The target was an elongation factor Tu-type domain-containing protein.

Target sequence: MVRILGRKRHKGEIIASRYPVGKFRVEKVLKVAFREVLVGEVLEGIIYPGYKLKGSSVGVIRAIEREHRKVDFAVAGDKVAIMMESPTKAEEGQILEVYQS

Starting minibinder sequence: MSKEEQLEEILKLSADQKVIKLLEFISEGDFSEEEIKELLKLIKEAIKKTSNKKALQAAFDKGEKGGNLEALEKAFAEFADKNPDFIFSFVNQ

Backbone model:
Amino acid sequence: MVRILGRKRHKGEIIASRYPVGKFRVEKVLKVAFREVLVGEVLEGIIYPGYKLKGSSVGVIRAIEREHRKVDFAVAGDKVAIMMESPTKAEEGQILEVYQS
Amino acid sequence: MSKEEQLEEILKLSADQKVIKLLEFISEGDFSEEEIKELLKLIKEAIKKTSNKKALQAAFDKGEKGGNLEALEKAFAEFADKNPDFIFSFVNQ
């Protein structure tokens, strides 16, 4: 019998904003130290840490890397890696809507 | 691939990758408490050779004090949140 030792259920993040503020195309998905990392391209708008990406679940952006440097934001046309604080459960090829809140 | 073969492959990795892969191996496996203790010893040894020894050791100590896998996972997830450059280094390999 498999014993589940102290694991807590993941609480879903919610989206409070009515409209998205951008779009992000997922090209690669990794998991490192229990954090989802999305590699891809910002298609529209601006993303910041704290913004949300809508996949199968709503993920919160923790950090953004562009050209091997941590950046405070990314804009349309930028190719970036995004470390998620909460997972999107996205798949390669998906375009995720970006929400400020 | 058997659990023993998976472990052999993990032990060939760089210290940075080894720590992370061992953590994932423990989390995804169905190991006994004794087996987990042995795997944790391997993590502790690998941390000594990592590029971020101090922060990883602090995360390991915090997680070990918690006494269960959830505490360990939470401690290393908190490490990731505070050390994104370490996490991003895995993207470019």
């Amino acid at each position: 019998m498999v014993r589940i030792l102290g694991r807590k259920r993941h609480k879903g993040e919610i989206i409070a904003s009515r409209y998205p503020v951008g779009k992000f195309r997922v090209e690669k998905v990794l998991k490192v130290a229990f954090r989802e990392v999305l590699v891809g391209e910002v298609l529209e708008g601006i993303i910041y840490p704290g913004y949300k990406l809508k996949g199968s679940s709503v993920g919160v952006i923790r950090a953004i890397e562009r050209e091997h440097r941590k950046v405070d934001f990314a804009v349309a046309g930028d190719k970036v890696a995004i470390m998620m604080e909460s997972p999107t459960k996205a798949e390669e090829g998906q375009i995720l809507e970006v929400y400020q809140s | 691939m058997s659990k023993e073969e998976q472990l052999e492959e993990i032990l060939k990795l760089s210290a940075d990758q080894k720590v992370i892969k061992l953590l994932e191996f423990i989390s995804e496996g169905d190991f006994s408490e004794e087996e987990i203790k042995e795997l944790l010893k391997l993590i502790k040894e690998a941390i000594k050779k990592t590029s971020n020894k101090k922060a990883l050791q602090a995360a390991f100590d915090k997680g070990e004090k918690g006494g269960n896998l959830e505490a360990l996972e939470k401690a290393f997830a908190e490490f990731a949140d505070k050390n994104p450059d370490f996490i991003f280094s895995f993207v470019n390999q």

Every structure and binding effect described here was predicted by computation, not measured.

The first mutant changed binder isoleucine 20, which rested against target Ala33 from helix 2, to phenylalanine. The calculation disfavored it, so the starting design remained the current lead. The ring reached target Val32 as well as Ala33, an added contact that did not explain the decline.

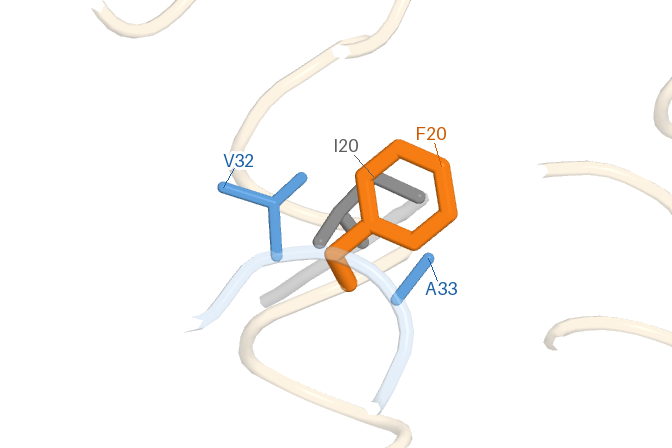
Isoleucine 20 to phenylalanine beside target Val32 and Ala33, with the old side chain gray, the new one orange and target residues blue. Only one of the repeated predictions is pictured each time, with dashes for its possible hydrogen bonds; some don't hold up in repeat predictions, and the text doesn't count them.

In binder helix 5, glutamate 73, which formed a salt bridge with target Arg7 and touched Phe34, was mutated to aspartate. This was predicted to be strongly deleterious. Asp73 kept the Phe34 contact but lost the salt bridge, probably because the shorter side chain could not reach the arginine.

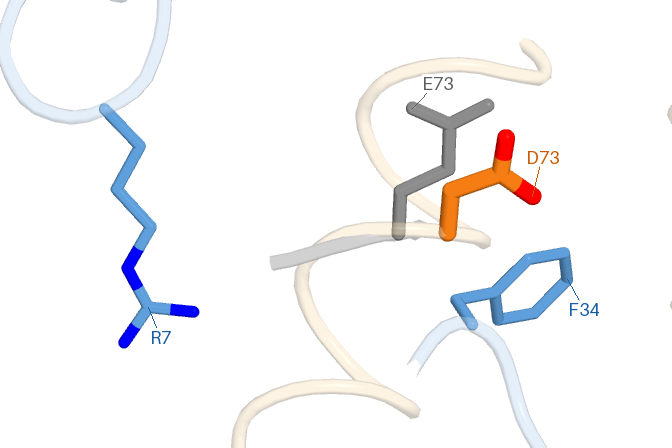
Glutamate 73 to aspartate, with target Arg7 and Phe34.

Asparagine 92 to histidine altered a helix 6 residue that lay against target His68 and hydrogen-bonded to it. The calculation favored this mutant, which became the current lead. His92 stayed against His68 but now touched target Glu65 and made its hydrogen bond there. The imidazole plausibly bridged both residues, with the carboxylate offering a strong acceptor.

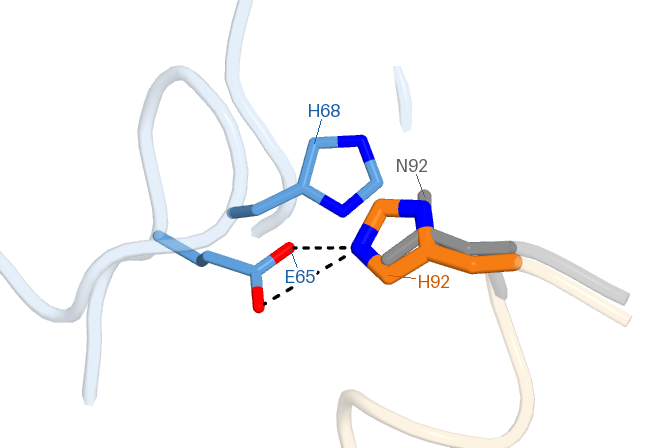
Asparagine 92 to histidine, with target Glu65 and His68.

With His92 carried forward, glycine 29, a binder loop residue without persistent target contact, was changed to asparagine. The predicted effect was about neutral, and the mutation was not kept. Asn29 likewise found no stable partner on the target.

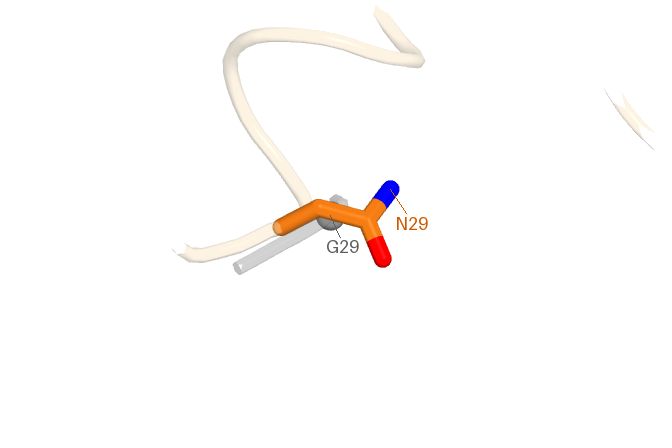
Glycine 29 to asparagine, with no target residue near enough to draw.

Lysine 53 to tyrosine changed a helix 4 position that also lacked lasting target contact. By the score, the mutant was inferior to the current lead. The tyrosine did not engage the target either, so the contacts offered no explanation.

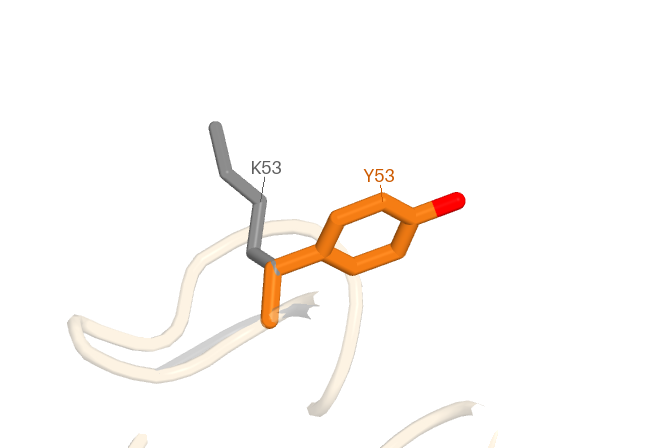
Lysine 53 to tyrosine, with the old binder overlaid on the new pose and no target residue nearby.

Phenylalanine 88 of binder helix 6, nestled among target Ala63, Ile64, Glu65, Ala81, Ile82 and Met83, was mutated to tyrosine. The change was expected to hurt binding severely. The binder could no longer be placed reliably on the target. This largely nonpolar site may have had neither room nor a hydrogen-bond partner for the added hydroxyl.

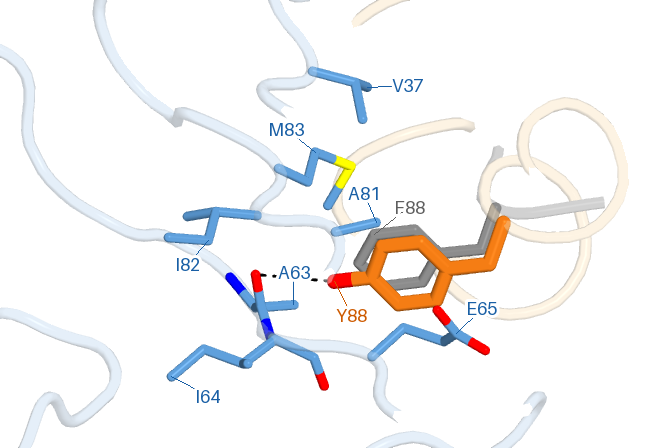
Phenylalanine 88 to tyrosine, with target Val37, Ala63, Ile64, Glu65, Ala81, Ile82 and Met83.

Aspartate 81 to glutamate lengthened a helix 5 residue that formed a salt bridge with target Arg35, met Arg62 through packing and a backbone hydrogen bond, and lay near the like-charged Glu85. The calculation disfavored the mutation. Glu81 paired with both arginines, and binder Ala77 gained a backbone hydrogen bond to Arg35, but the backbone bond to Arg62 disappeared and Glu85 remained close. The shorter acid's fit apparently mattered more than another salt bridge.

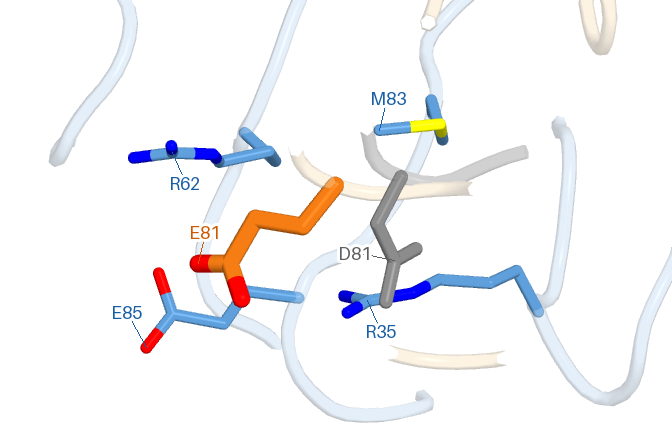
Aspartate 81 to glutamate, with target Arg35, Arg62, Met83 and Glu85.

Binder phenylalanine 76, which leaned on target Phe34 from helix 5, was changed to tyrosine. This mutant was inferior by the score. Tyr76 only grazed target Ala33 and Phe34, suggesting that the hydroxyl disturbed the close fit of the two rings.

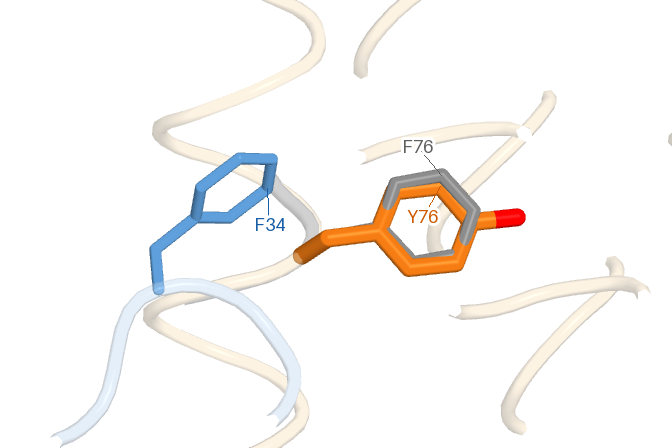
Phenylalanine 76 to tyrosine beside target Phe34, with the old binder overlaid on the new pose.

Valine 91 to phenylalanine enlarged a helix 6 residue in light contact with target Leu30, Val37, Val39 and Ala81. A strongly deleterious effect was predicted. The ring pressed against target Leu30, Val32 and Val37, while binder Phe88 lost contact with target Ile82. The extra bulk may have shifted Phe88 in its site.

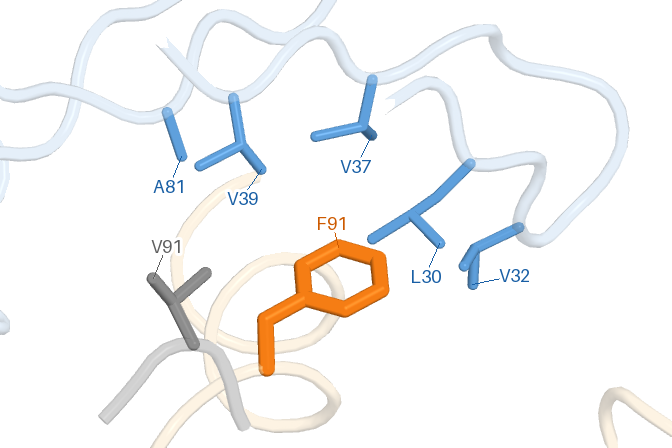
Valine 91 to phenylalanine, with target Leu30, Val32, Val37, Val39 and Ala81.

Alanine 77 in binder helix 5, which brushed target Ala33, Phe34 and Arg35, was mutated to isoleucine. The mutant was comparable to the current lead by the score and was not retained. Ile77 made firmer contact with Phe34, evidently for little net gain.

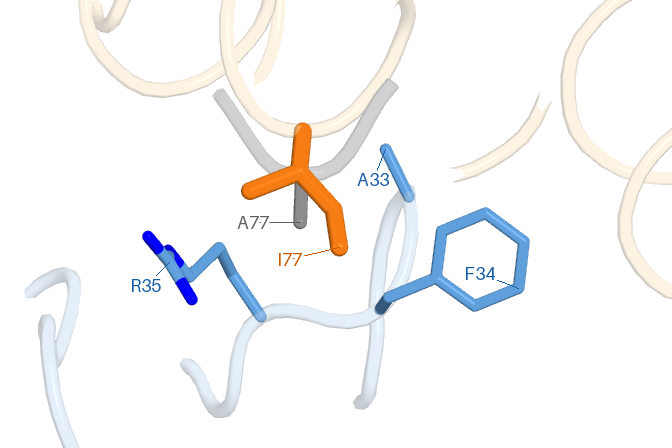
Alanine 77 to isoleucine, with target Ala33, Phe34 and Arg35.

Isoleucine 87 to valine shortened a helix 6 side chain that sat against target Val32 and Met83. Predicted to be beneficial, it joined His92 in the current lead. Val87 kept both contacts. Binder Ile20 gained contact with target Val32 and binder Val91 with target Ala81, although binder Pro84 left target Met83. The smaller residue may have let neighboring nonpolar groups settle closer.

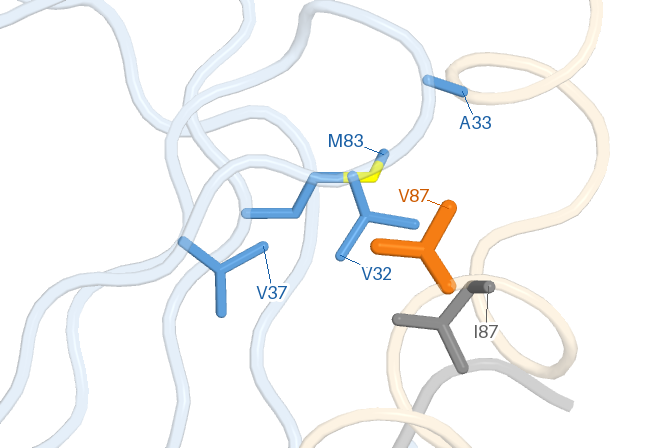
Isoleucine 87 to valine, with target Val32, Ala33, Val37 and Met83.

On this background, binder aspartate 81, still paired with target Arg35 and hydrogen-bonded to Arg62, was changed to tyrosine. The mutation was expected to hurt. Tyr81 lay against target Arg35, Arg62 and Glu85 and kept the backbone hydrogen bond, while several neighboring contacts rearranged. Removing the charge presumably eased repulsion from Glu85, but this seemed not to repay the lost salt bridge.

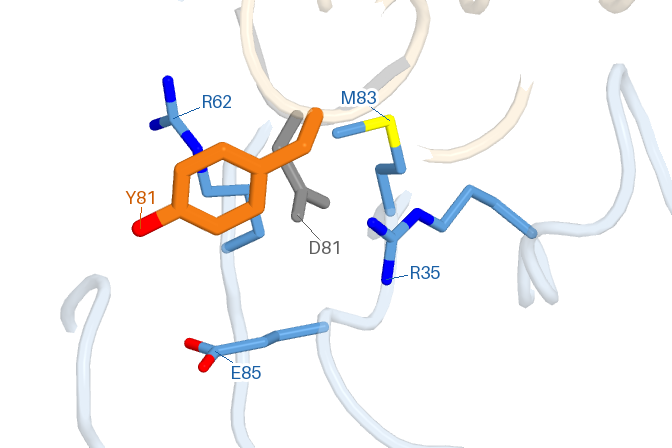
Aspartate 81 to tyrosine, with target Arg35, Arg62, Met83 and Glu85.

Valine 87 to glycine removed the binder side chain lying against target Val32 and Met83. The calculation heavily disfavored this mutant and yielded no dependable bound arrangement. Although trimming isoleucine had been favored, glycine probably left a nonpolar gap and may also have destabilized helix 6.

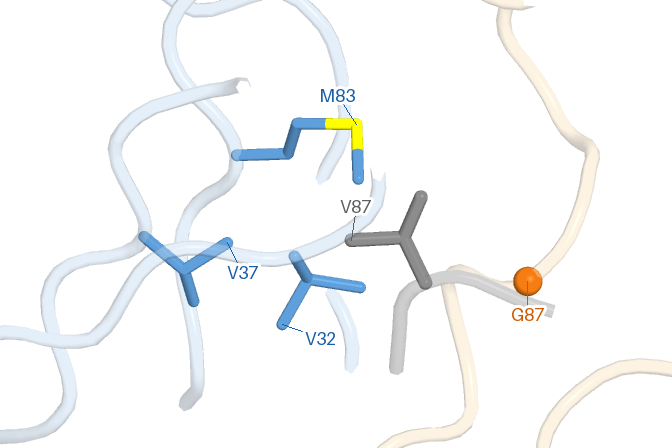
Valine 87 to glycine, with target Val32, Val37 and Met83.

Binder alanine 77, in glancing contact with target Ala33, Phe34 and Arg35, was mutated to leucine. The score placed the mutant as inferior to the current lead. Leu77 engaged Phe34 and Arg35, but binder Ala80 parted from target Arg35, binder Pro84 parted from target Ala63, and binder Asp81 lost its backbone hydrogen bond to target Arg62. Leucine, which branches farther from the backbone than isoleucine, may have wedged this region apart.

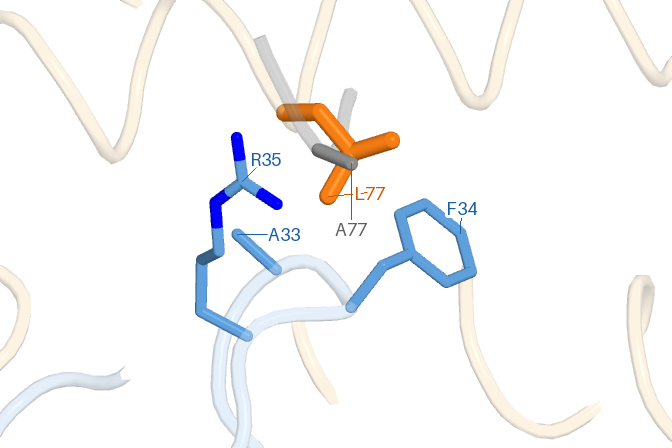
Alanine 77 to leucine, with target Ala33, Phe34 and Arg35.

Phenylalanine 90 to tyrosine added a hydroxyl to a helix 6 ring that rested on target Val32. It was predicted to be highly deleterious. Tyr90 still touched Val32, but among other shifts, binder Val91 exchanged target Val39 and Ala81 for Leu30, and binder Ala80 lost target Arg35. Accommodating the polar group may have displaced the helix, though the contacts did not fully explain so large an effect.

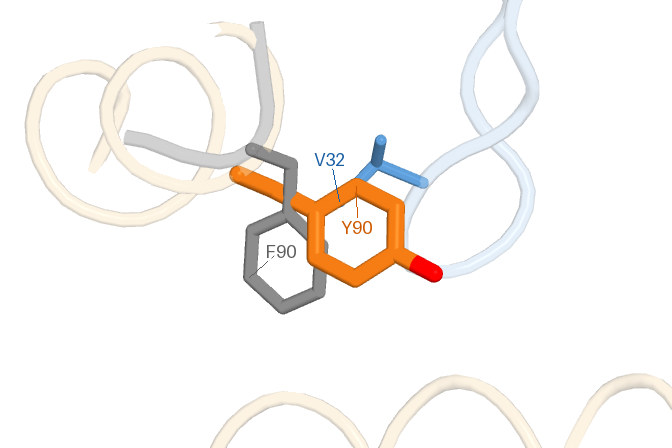
Phenylalanine 90 to tyrosine, with target Val32.

Leucine 39 in binder helix 3, which had no sustained target contact, was changed to glycine. This was expected to hurt binding. Gly39 also stayed off the target. Binder Glu24 gained contacts with target Ala33 and Phe34, and binder Glu28 formed a salt bridge with target Lys31, whereas binder Ala80 and Val91 lost target Arg35 and Ala81, respectively. Glycine may have loosened the fold that supported the interface.

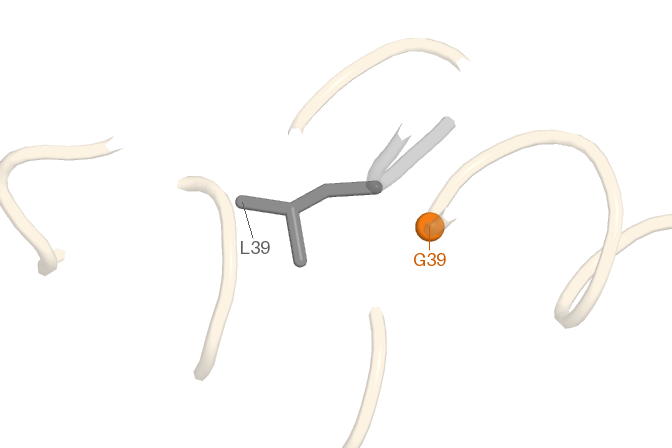
Leucine 39 to glycine, with no target residue near enough to draw.

Alanine 77 to serine placed a hydroxyl where the binder skimmed target Ala33, Phe34 and Arg35. The mutant was disfavored by the calculation. Ser77 touched the same residues just as lightly, and binder Ala80 lost contact with Arg35. The hydroxyl may have been partly shielded from water without gaining a hydrogen bond to the target, and serine also supports helices less well than alanine.

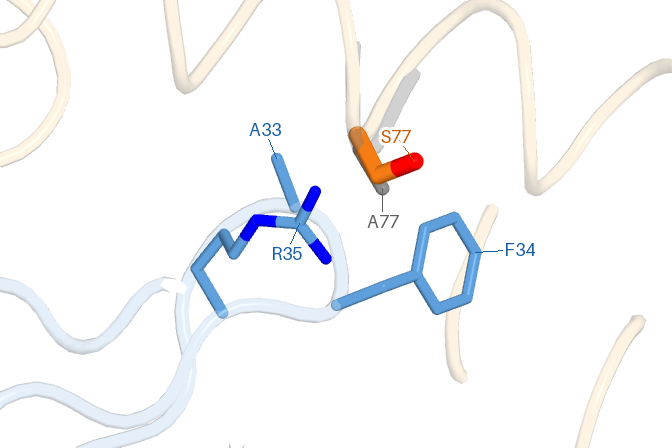
Alanine 77 to serine, with target Ala33, Phe34 and Arg35.

The best design overall combined asparagine 92 to histidine with isoleucine 87 to valine. It was far superior to the starting design by the score, and its interface was modelled with confidence.

Final sequence: MSKEEQLEEILKLSADQKVIKLLEFISEGDFSEEEIKELLKLIKEAIKKTSNKKALQAAFDKGEKGGNLEALEKAFAEFADKNPDFVFSFVHQ

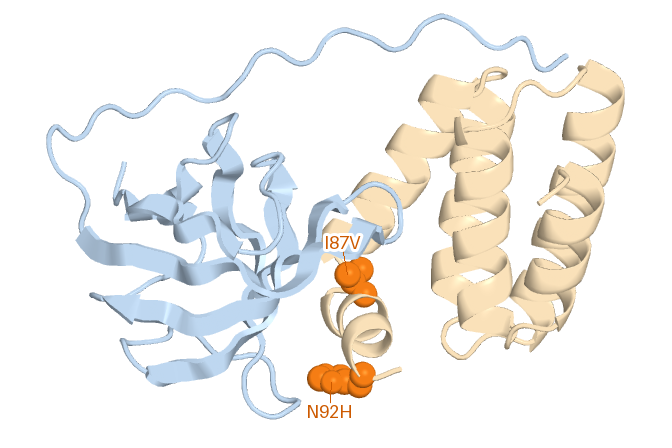
The final complex, with the target pale blue, the binder pale orange and the side chains of binder Val87 and His92 as orange spheres.

The predictions favored a closely fitted nonpolar face on binder helix 6: Phe88 in the site around target Ala63, Ile82 and Met83, Phe90 on target Val32, and compact valines at 87 and 91. Binder Ile20, Leu23 and Phe76 extended this surface over target Val32, Ala33 and Phe34. Among polar binder residues, the preferences were histidine at 92 for target Glu65 and His68, aspartate at 81 for target Arg35 and Arg62, and glutamate over aspartate at 73, although its salt bridge to target Arg7 was absent from the final model. The calculations argued against tyrosine at 76, 88 or 90, phenylalanine at 20 or 91, leucine or serine at 77, and glycine at 87. Away from the interface, they also favored keeping binder Leu39 and Lys53.